# Fitting an antibody to an ArsR-type helix-turn-helix protein

How does an antibody grip a surface where acidic side chains lie among small nonpolar patches? Charged groups are costly to pull out of water without a partner, while nonpolar patches need a close fit. This site on a bacterial HTH arsR-type domain-containing protein poses both problems.

Target sequence: MKKTASAFKAIGEPNRLKIVELLSSGEKCVCEIEAALDLPQNLVSHHLRVLREADLITVCCEAQWKHYSLNKKSINSLAKNLQNLTHKKCSNISPRKSCTL

Starting antibody Fv: VH: QVQLVQSGAEVKKPGESLKISCKGSGYTSRYLPIGWVRQKPGKGLEWVGIIFIRDSITRYSPSFQGLVTFSADKSSSTAYLQWSSLQASDTAIYYCARLNVGIPSYHMDVWGQGTTVTVSS VL: QSVLTQPPSASGTPGQRVTISCSGGSSNIGSNYVNWYQQLPATAPKLLIYNNNQRPSGVSDRFSGSKSGTSASLAISGLQSVDEADYFCAARGPRGILYLFGGGTKLTVL

Folding the sequences together gives this model.
């Protein structure tokens, strides 16, 4: 529950959602992400850190380069968790008396 | 050795379209970042923008946004700079250069020979 | 006007040490590394100095760079007639991949 809420908080920011969308086409370096987003490098690095700590992206170091990729397993799990909420059956709970509005 | 070879000189009239090329060989970076630089006659260097050939991510300098278009052909390691409608003020030498984006300074360590574009009525 | 300011010209005699200045602001030189490019007459620019003070392979150790605050300097020791060229400083700007060039300095060897 805490991990799911943190993941939604991480993805629910416009720039971080754009980063996730950008990475859907494959791995990127910070330089490519900076070019695509038109943001200062330190702000891009902050967003990447938030997404990585929420386990929504992965980082790989190759020589001096950092490559970022989607964590597709984590993202798919998040989507399944949300879908599961819509498939729950209603319980036999009495309606509230004041459901008038 | 990394080398960049640009297409030949162009003489055009205002209103005509143009596409010039920058072909690379010997690349060591899988991102294939190519910068474009303009130099008007007797003037200094101006940043036009960058394209990453691998995935066609582009960033234009604000003063060139909407005036030019970058494109690339990954299979031939070629970057393109294109105008839909040339103006006399586009008369310049256009250089392509490889950016070393693995180094914090983002320096241009390999340069093409330049393409001279002349636009006159 | 260029965001990075260089003197339009500089001169020296063979054997002298000449410096070329480059002045910018906190959002470019102040926050980023400085590079220098040499452009010999009728040729493409060539990387001369990167990361403030690093020389690529094949560049003479007569060329050196430095950065302090929002300013950078290129020094040429043992000046030679072949050093007669235009010299450009460069740095990244505040956002995206905005790359900034100085206006250039024409060096004359007297």
């Amino acid at each position: 529950m805490k991990k799911t809420a943190s993941a939604f908080k991480a993805i629910g920011e416009p720039n971080r959602l754009k980063i996730v969308e950008l990475l859907s086409s494959g791995e990127k370096c910070v330089c490519e992400i900076e070019a695509a987003l038109d943001l200062p490098q330190n702000l891009v690095s902050h967003h990447l850190r938030v997404l990585r700590e929420a386990d929504l992206i992965t980082v790989c170091c190759e020589a001096q380069w950092k490559h970022y990729s989607l964590n597709k397993k984590s993202i798919n799990s998040l989507a399944k968790n949300l879908q599961n909420l819509t498939h729950k059956k209603c319980s036999n709970i009495s309606p509230r008396k004041s459901c008038t509005l | 050795q990394v080398q960049l070879v640009q297409s030949g000189a162009e003489v055009k009239k205002p209103g005509e379209s143009l596409k010039i090329s920058c072909k690379g060989s010997g690349y060591t970076s899988r991102y294939l970042p190519i910068g474009w630089v303009r130099q008007k006659p007797g003037k200094g260097l101006e940043w036009v923008g960058i394209i990453f050939i691998r995935d066609s991510i582009t960033r234009y300098s604000p003063s060139f946004q909407g005036l030019v278009t970058f494109s690339a052909d990954k299979s031939s390691s070629t970057a393109y700079l294109q105008w839909s409608s040339l103006q006399a003020s586009d008369t310049a030498i256009y250089y392509c250069a490889r950016l070393n984006v693995g180094i914090p300074s983002y320096h241009m360590d390999v340069w093409g020979q330049g393409t001279t574009v002349t636009v006159s009525s | 006007q260029s965001v990075l300011t260089q003197p339009p010209s500089a001169s020296g005699t063979p054997g002298q040490r000449v410096t070329i200045s480059c002045s910018g602001g906190s959002s470019n030189i102040g926050s980023n590394y400085v590079n220098w490019y040499q452009q010999l007459p009728a040729t493409a620019p060539k990387l001369l100095i990167y990361n403030n003070n690093q020389r690529p392979s094949g560049v003479s150790d007569r060329f050196s760079g430095s950065k302090s605050g929002t300013s950078a300097s290129l020094a040429i020791s043992g000046l030679q007639s072949v050093d007669e060229a235009d010299y450009f400083c460069a740095a990244r700007g505040p956002r995206g991949i905005l790359y900034l060039f100085g206006g250039g300095t024409k060096l004359t060897v007297l």

Numbering is sequential along each chain. Binder residues carry the label VH or VL, and unlabelled residues belong to the target. Every structure and every change in binding here comes from computation, not measurement. Each candidate is built on and compared with the template, the best design so far.

## 1. VL Tyr99 to Met

VL Tyr99 sits in CDR-L3 and makes no lasting contact with the target. With this swap, the binder ends up with better predicted binding.

The methionine makes no lasting contact either, but VH Tyr106 gains a hydrogen bond to Glu34. The benefit may be indirect, arising from how neighbouring loops settle. This candidate becomes the template.

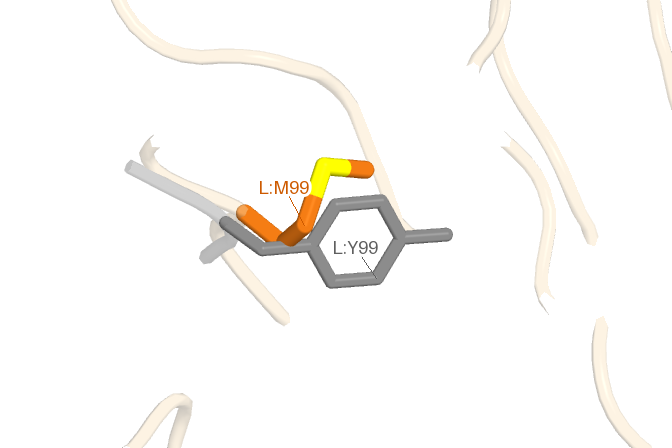
VL Tyr99 to Met, with the old side chain gray and the new one orange; target residues, blue in close-ups, are too distant to appear. These views use one predicted model apiece and draw its polar contacts as dashes; a bond that most other predictions lack is treated as absent in the text.

## 2. VH Pro33 to Ala and VH Val101 to Thr

VH Pro33 in CDR-H1 has no steady target partner, while VH Val101 in CDR-H3 rests against Cys31. The prediction flags this pair for a possible affinity gain.

Threonine keeps the Cys31 contact and adds a hydrogen bond to Trp65. Elsewhere, VH Arg30 loses its packing against His67, and VH Tyr31 loses its Glu32 contact and His67 hydrogen bond. A hydroxyl on a valine-sized side chain plausibly suits this spot, although the alanine may also contribute. Both swaps are carried forward.

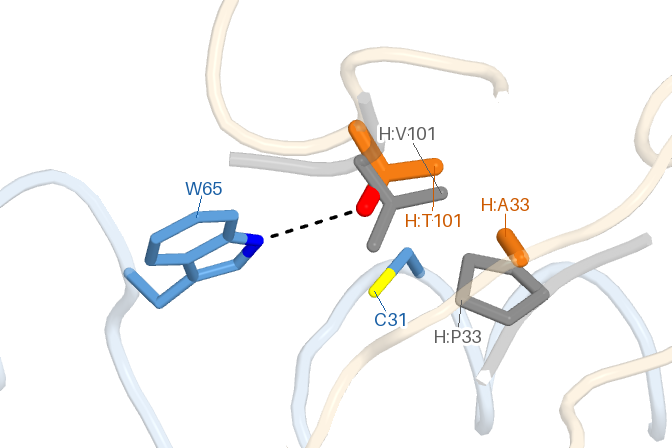
VH Val101 to Thr and VH Pro33 to Ala, with target Cys31 and Trp65.

## 3. VL Arg95 to Val

VL Arg95 in CDR-L3 lies along the target loop formed by Asp38, Leu39 and Pro40. The swap is predicted to make the antibody bind much as before.

Valine still touches Asp38 and Leu39 but misses Pro40, and VH Ile57 and VH Arg59 shed some contacts. The positive charge here appears dispensable. The template keeps its arginine.

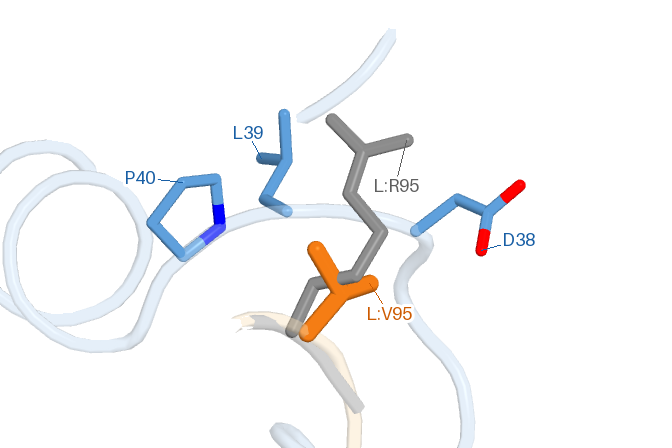
VL Arg95 to Val, with target Asp38, Leu39 and Pro40.

## 4. VH Thr28 to Ser, VH Ile53 to Leu, VL Asn52 to Thr and VL Leu98 to Arg

These positions lie in CDR-H1, H2, L2 and L3 respectively, and none consistently touches the target. Per the model, the combination probably enhances recognition.

Of the new residues, only VL Arg98 reaches the target, forming a salt bridge with Asp38. VH Tyr106 gains a hydrogen bond to Gln41 and VL Ile97 meets Cys31, while VH Tyr31 leaves Cys29 and VH Arg54 releases the Glu27 backbone. The new charge pair is a likely explanation, but it is not tested alone. All four swaps enter the template.

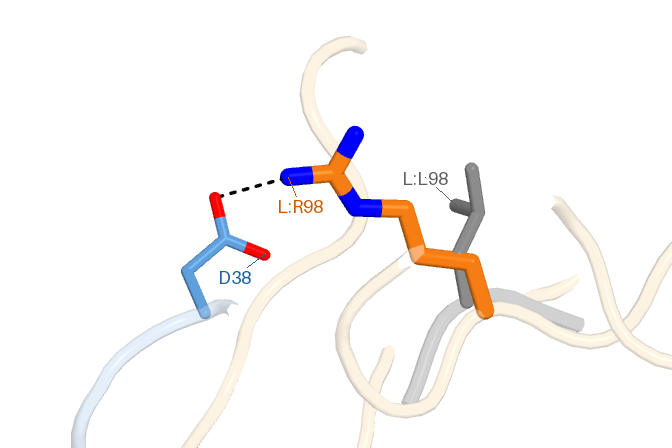
VL Leu98 to Arg, with target Asp38.

## 5. VH Ala33 to Pro, VH Asp55 to Ser, VH Thr101 to Val and VL Arg98 to Tyr

VH Asp55 in CDR-H2 pairs with Lys28 but sits near the like-charged Glu32. VH Thr101 touches Cys31 and bonds to Trp65, VL Arg98 pairs with Asp38, and VH Ala33 has no steady partner. As for this set, the binder ends up binding far worse in the prediction.

The pose shifts. Serine hydrogen-bonds to Glu32, but the Lys28 and Asp38 salt bridges disappear, as does the one from VH Arg54 to Glu27. Valine touches Trp65 without a hydrogen bond. Lost polar pairings probably outweigh any relief of repulsion, and the template stands.

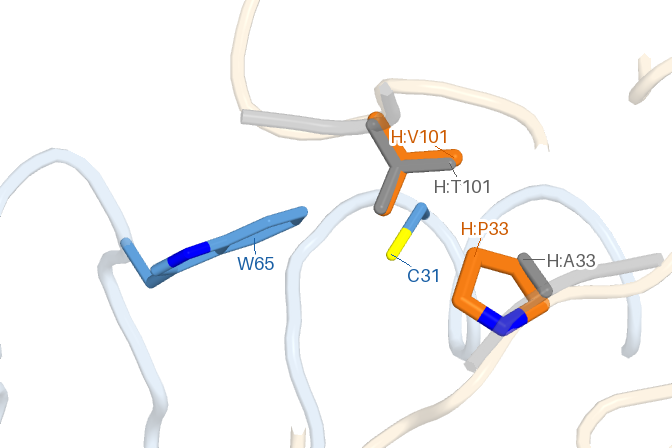
VH Thr101 to Val and VH Ala33 to Pro, with target Cys31 and Trp65.

## 6. VH Tyr31 to Lys, VH Arg54 to Ala, VH Thr58 to Gln and VH Arg59 to Tyr

VH Tyr31 in CDR-H1 bonds to Glu62 and leans on Trp65 and His67. In CDR-H2, VH Arg54 bridges Glu27 and Glu32, VH Thr58 grazes Ala35, and VH Arg59 bonds to the backbone of Ala35 and Ala36. This candidate is flagged for a possible large loss of computed affinity.

The lysine and alanine find no stable partners, and glutamine only brushes Ala35. The new tyrosine trades the backbone bonds for a hydrogen bond to Asp38. Losing both aromatic packing and salt bridges probably explains the drop. None of these swaps is kept.

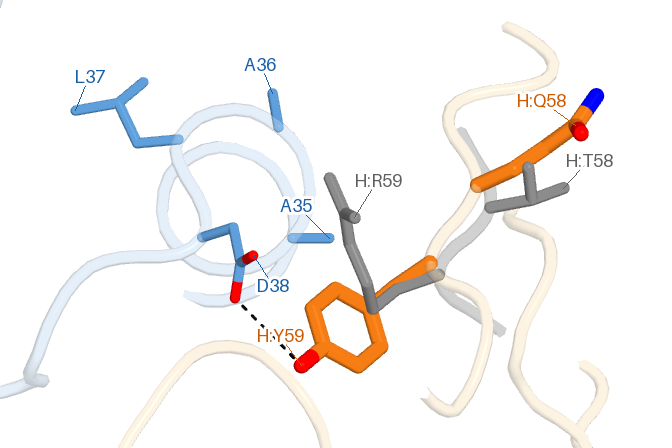
VH Arg59 to Tyr and VH Thr58 to Gln, with target Ala35, Ala36 and Asp38.

## 7. VH Phe52 to Trp and VH Arg54 to Tyr

VH Phe52 in CDR-H2 covers Cys31 and Glu32, beside the salt bridges from VH Arg54 to Glu27 and Glu32. Together, the swaps are expected to make the antibody bind far worse.

Tryptophan keeps the ring's contacts and adds Ala35, but tyrosine engages nothing steadily. VH Arg30 also loses its bridge to Glu62. Extra aromatic surface seems a poor substitute for charge pairing, so the template is unchanged.

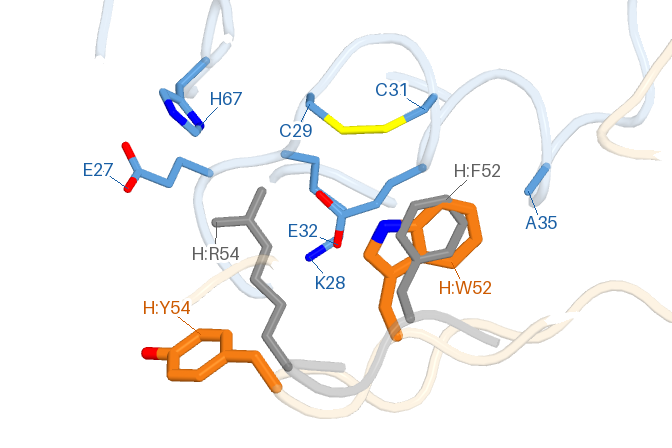
VH Phe52 to Trp and VH Arg54 to Tyr, with target Glu27, Cys31, Glu32 and Ala35.

## 8. VH Phe52 to His

Here the ring against Cys31 and Glu32 changes alone. According to the model, the swap probably impairs recognition severely.

No reliable pose emerges, so contacts cannot explain the result. A smaller, more polar ring may cover this patch poorly. Phenylalanine stays.

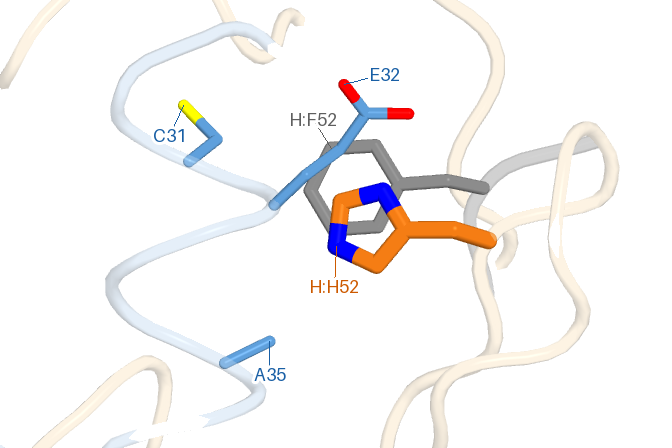
VH Phe52 to His, with target Cys31, Glu32 and Ala35.

## 9. VH Tyr27 to Met and VH Ile57 to Met

VH Tyr27 in CDR-H1 has no regular target contact, whereas VH Ile57 in CDR-H2 nestles among Lys28, Glu32, Ala35 and Ala36. With both methionines, the binder ends up with far weaker modelled binding.

VH Met57 retains only Glu32 and Ala36, VH Met27 remains unengaged, and VH Tyr106 loses its bond to Gln41. A flexible chain may fit less snugly than branched isoleucine, though an indirect effect in CDR-H1 is also possible. Neither swap is adopted.

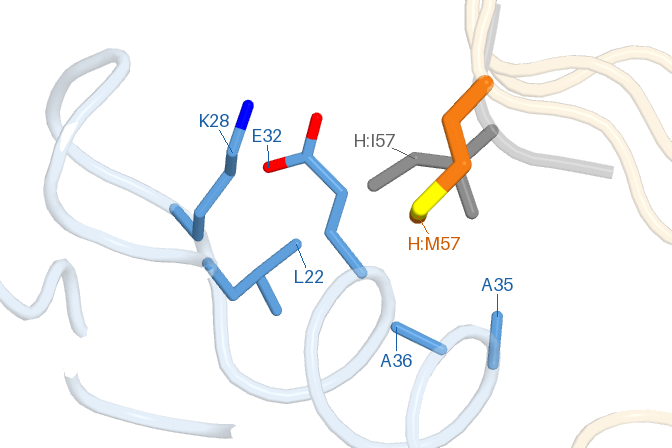
VH Ile57 to Met, with target Lys28, Glu32, Ala35 and Ala36.

## 10. VH Ile57 to Tyr and VL Gly96 to Arg

VH Ile57 fills that same niche, and VL Gly96 in CDR-L3 shares a backbone-to-backbone hydrogen bond with Leu39. The calculation flags a possible steep fall in affinity.

Tyrosine touches only Glu32, and the Leu39 bond gives way to a backbone hydrogen bond with Asp38. Both replacements may be too bulky, but their effects cannot be separated. The template is retained.

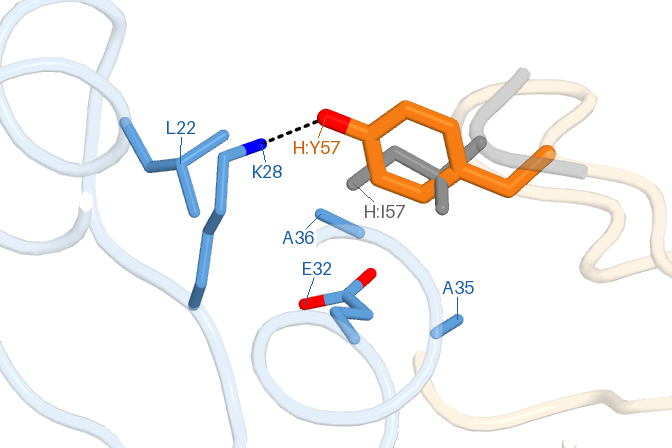
VH Ile57 to Tyr, with target Lys28, Glu32, Ala35 and Ala36.

## 11. VH Gly102 to Asn

VH Gly102 in CDR-H3 only skims Gln64 and Trp65. This swap makes little difference to predicted binding.

Asparagine settles against Trp65, and VL Arg95 gains a salt bridge to Asp38. However, the hydrogen bonds from VH Asn100 to Gln64 and VH Thr101 to Trp65 vanish. Gains and losses plausibly cancel, and glycine remains.

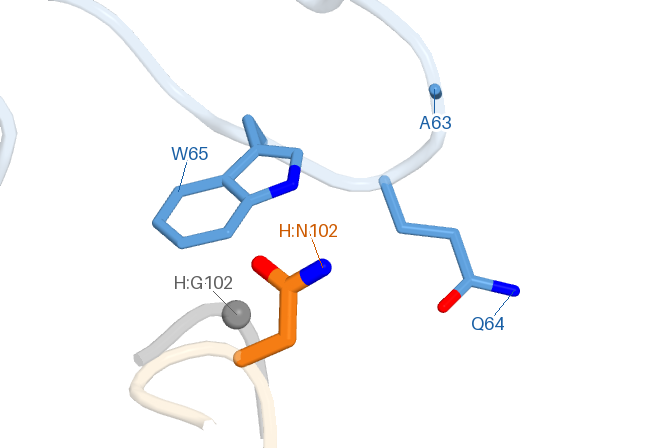
VH Gly102 to Asn, with target Ala63, Gln64 and Trp65.

## 12. VH Arg30 to Pro

VH Arg30 in CDR-H1 forms salt bridges with Glu27 and Glu62. Per the model, proline here probably impairs recognition.

Proline holds neither glutamate. It lacks arginine's reach and charge, which likely accounts for the loss, and it may also constrain the loop. The template keeps arginine.

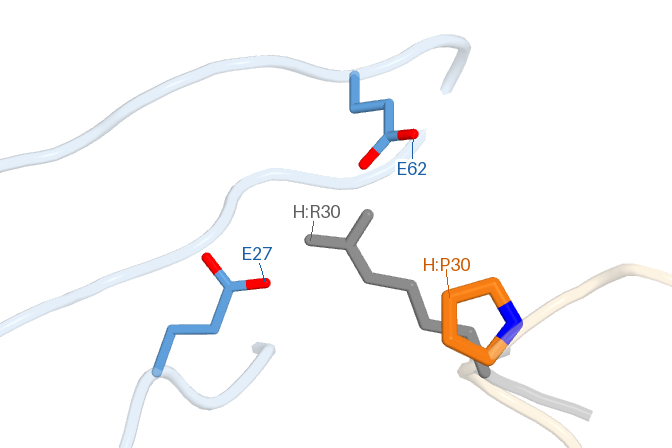
VH Arg30 to Pro, with target Glu27 and Glu62.

## 13. VH Ile57 to Ser, VH Arg59 to His, VH Asn100 to Tyr and VH Gly102 to Glu

VH Ile57 and VH Arg59 hold the helix around Ala35 and Ala36. In CDR-H3, VH Asn100 bonds to Gln64, which VH Gly102 brushes. As for these swaps, predicted binding ends up far worse.

Serine and tyrosine make no lasting contacts. Histidine keeps the backbone bond to Ala35 but not to Ala36, and glutamate lies against Trp65. A looser hold on the helix probably contributes, as may added negative charge near an acidic surface. The candidate is set aside.

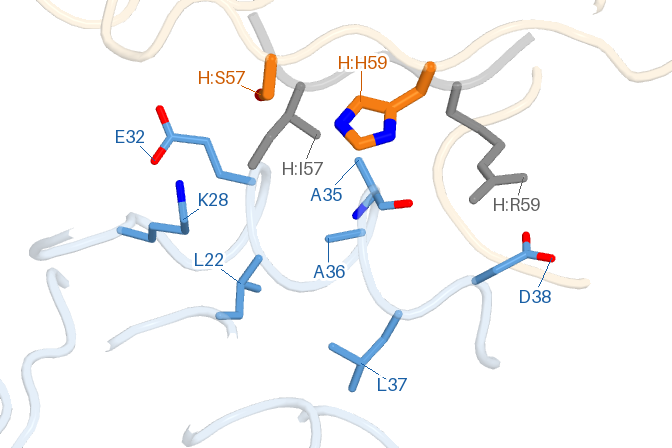
VH Arg59 to His and VH Ile57 to Ser, with target Lys28, Glu32, Ala35, Ala36 and Asp38.

## 14. VH Tyr31 to Lys and VL Arg92 to Lys

VH Tyr31 contacts Glu62, Trp65 and His67, while VL Arg92 in CDR-L3 pairs with Glu34 and bonds to Gln41. The pair draws a flag for a possible large loss of predicted affinity.

Both lysines form salt bridges, VH Lys31 with Glu62 and VL Lys92 with Glu34. Yet the ring's packing and the arginine's Gln41 contacts are gone, suggesting that charge alone cannot replace shape and hydrogen bonding. The template stays as it is.

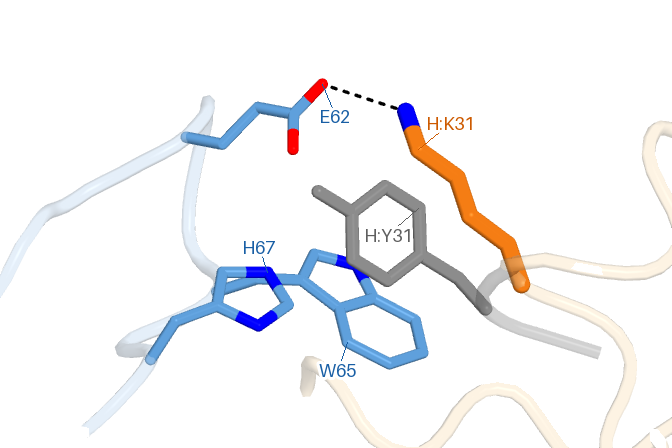
VH Tyr31 to Lys, with target Glu62, Trp65 and His67.

## 15. VH Ile57 to Val, VH Thr58 to Phe, VL Arg95 to Leu and VL Gly96 to Glu

VH Ile57 sits against the helix, VH Thr58 grazes Ala35, VL Arg95 lines the loop from Asp38 to Pro40, and VL Gly96 bonds to Leu39. These swaps are computed to make the antibody bind far worse.

The modelled complex is too uncertain for its contacts to be read. Placing glutamate near Asp38 could cause repulsion, but that is conjecture. Nothing is carried forward.

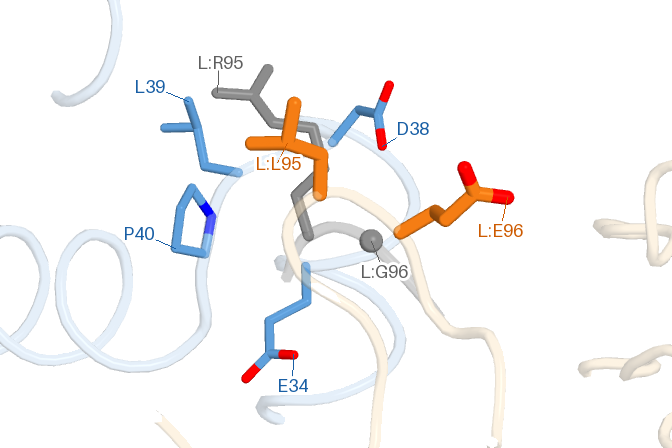
VL Gly96 to Glu and VL Arg95 to Leu, with target Glu34, Asp38, Leu39 and Pro40.

## What this target wants from a binder

Candidate 4 is the best design overall, with far better predicted binding than the start. It carries VH Ser28, VH Ala33, VH Leu53, VH Thr101, VL Thr52, VL Arg98 and VL Met99.

Final sequence: VH: QVQLVQSGAEVKKPGESLKISCKGSGYSSRYLAIGWVRQKPGKGLEWVGIIFLRDSITRYSPSFQGLVTFSADKSSSTAYLQWSSLQASDTAIYYCARLNTGIPSYHMDVWGQGTTVTVSS VL: QSVLTQPPSASGTPGQRVTISCSGGSSNIGSNYVNWYQQLPATAPKLLIYNTNQRPSGVSDRFSGSKSGTSASLAISGLQSVDEADYFCAARGPRGIRMLFGGGTKLTVL

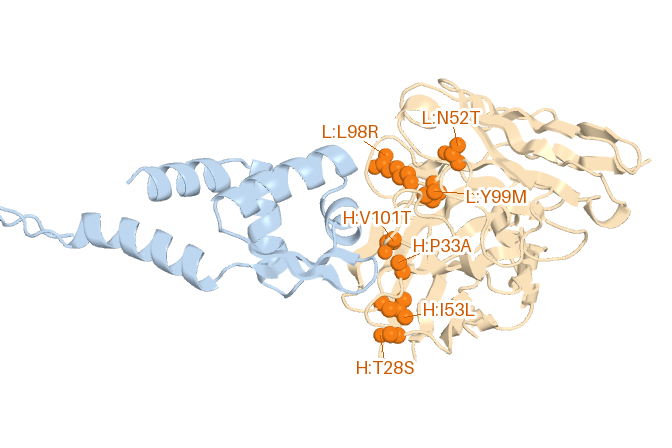
The final complex, with the target pale blue, the binder pale orange and side chains that differ from the start as orange spheres.

The predictions favor arginines facing the target's acids: VH Arg30 at Glu27 and Glu62, VH Arg54 at Glu27 and Glu32, VL Arg92 at Glu34 and VL Arg98 at Asp38. For packing, they favor aromatic rings at VH Tyr31 and VH Phe52 and a branched hydrophobe at VH Ile57. Hydrogen bonds from VH Arg59, VH Asn100, VH Thr101, VH Tyr106 and the VL Gly96 backbone support the modelled interface, as does the pairing of VH Asp55 with Lys28.

VL Arg95 tolerates valine and VH Gly102 tolerates asparagine, without predicted gain. Single swaps argue against histidine in place of VH Phe52 and proline in place of VH Arg30. Less directly, the predictions for grouped swaps advise against reshaping VH Ile57, enlarging VL Gly96, removing the charge of VH Arg54 or trading the ring of VH Tyr31 for lysine.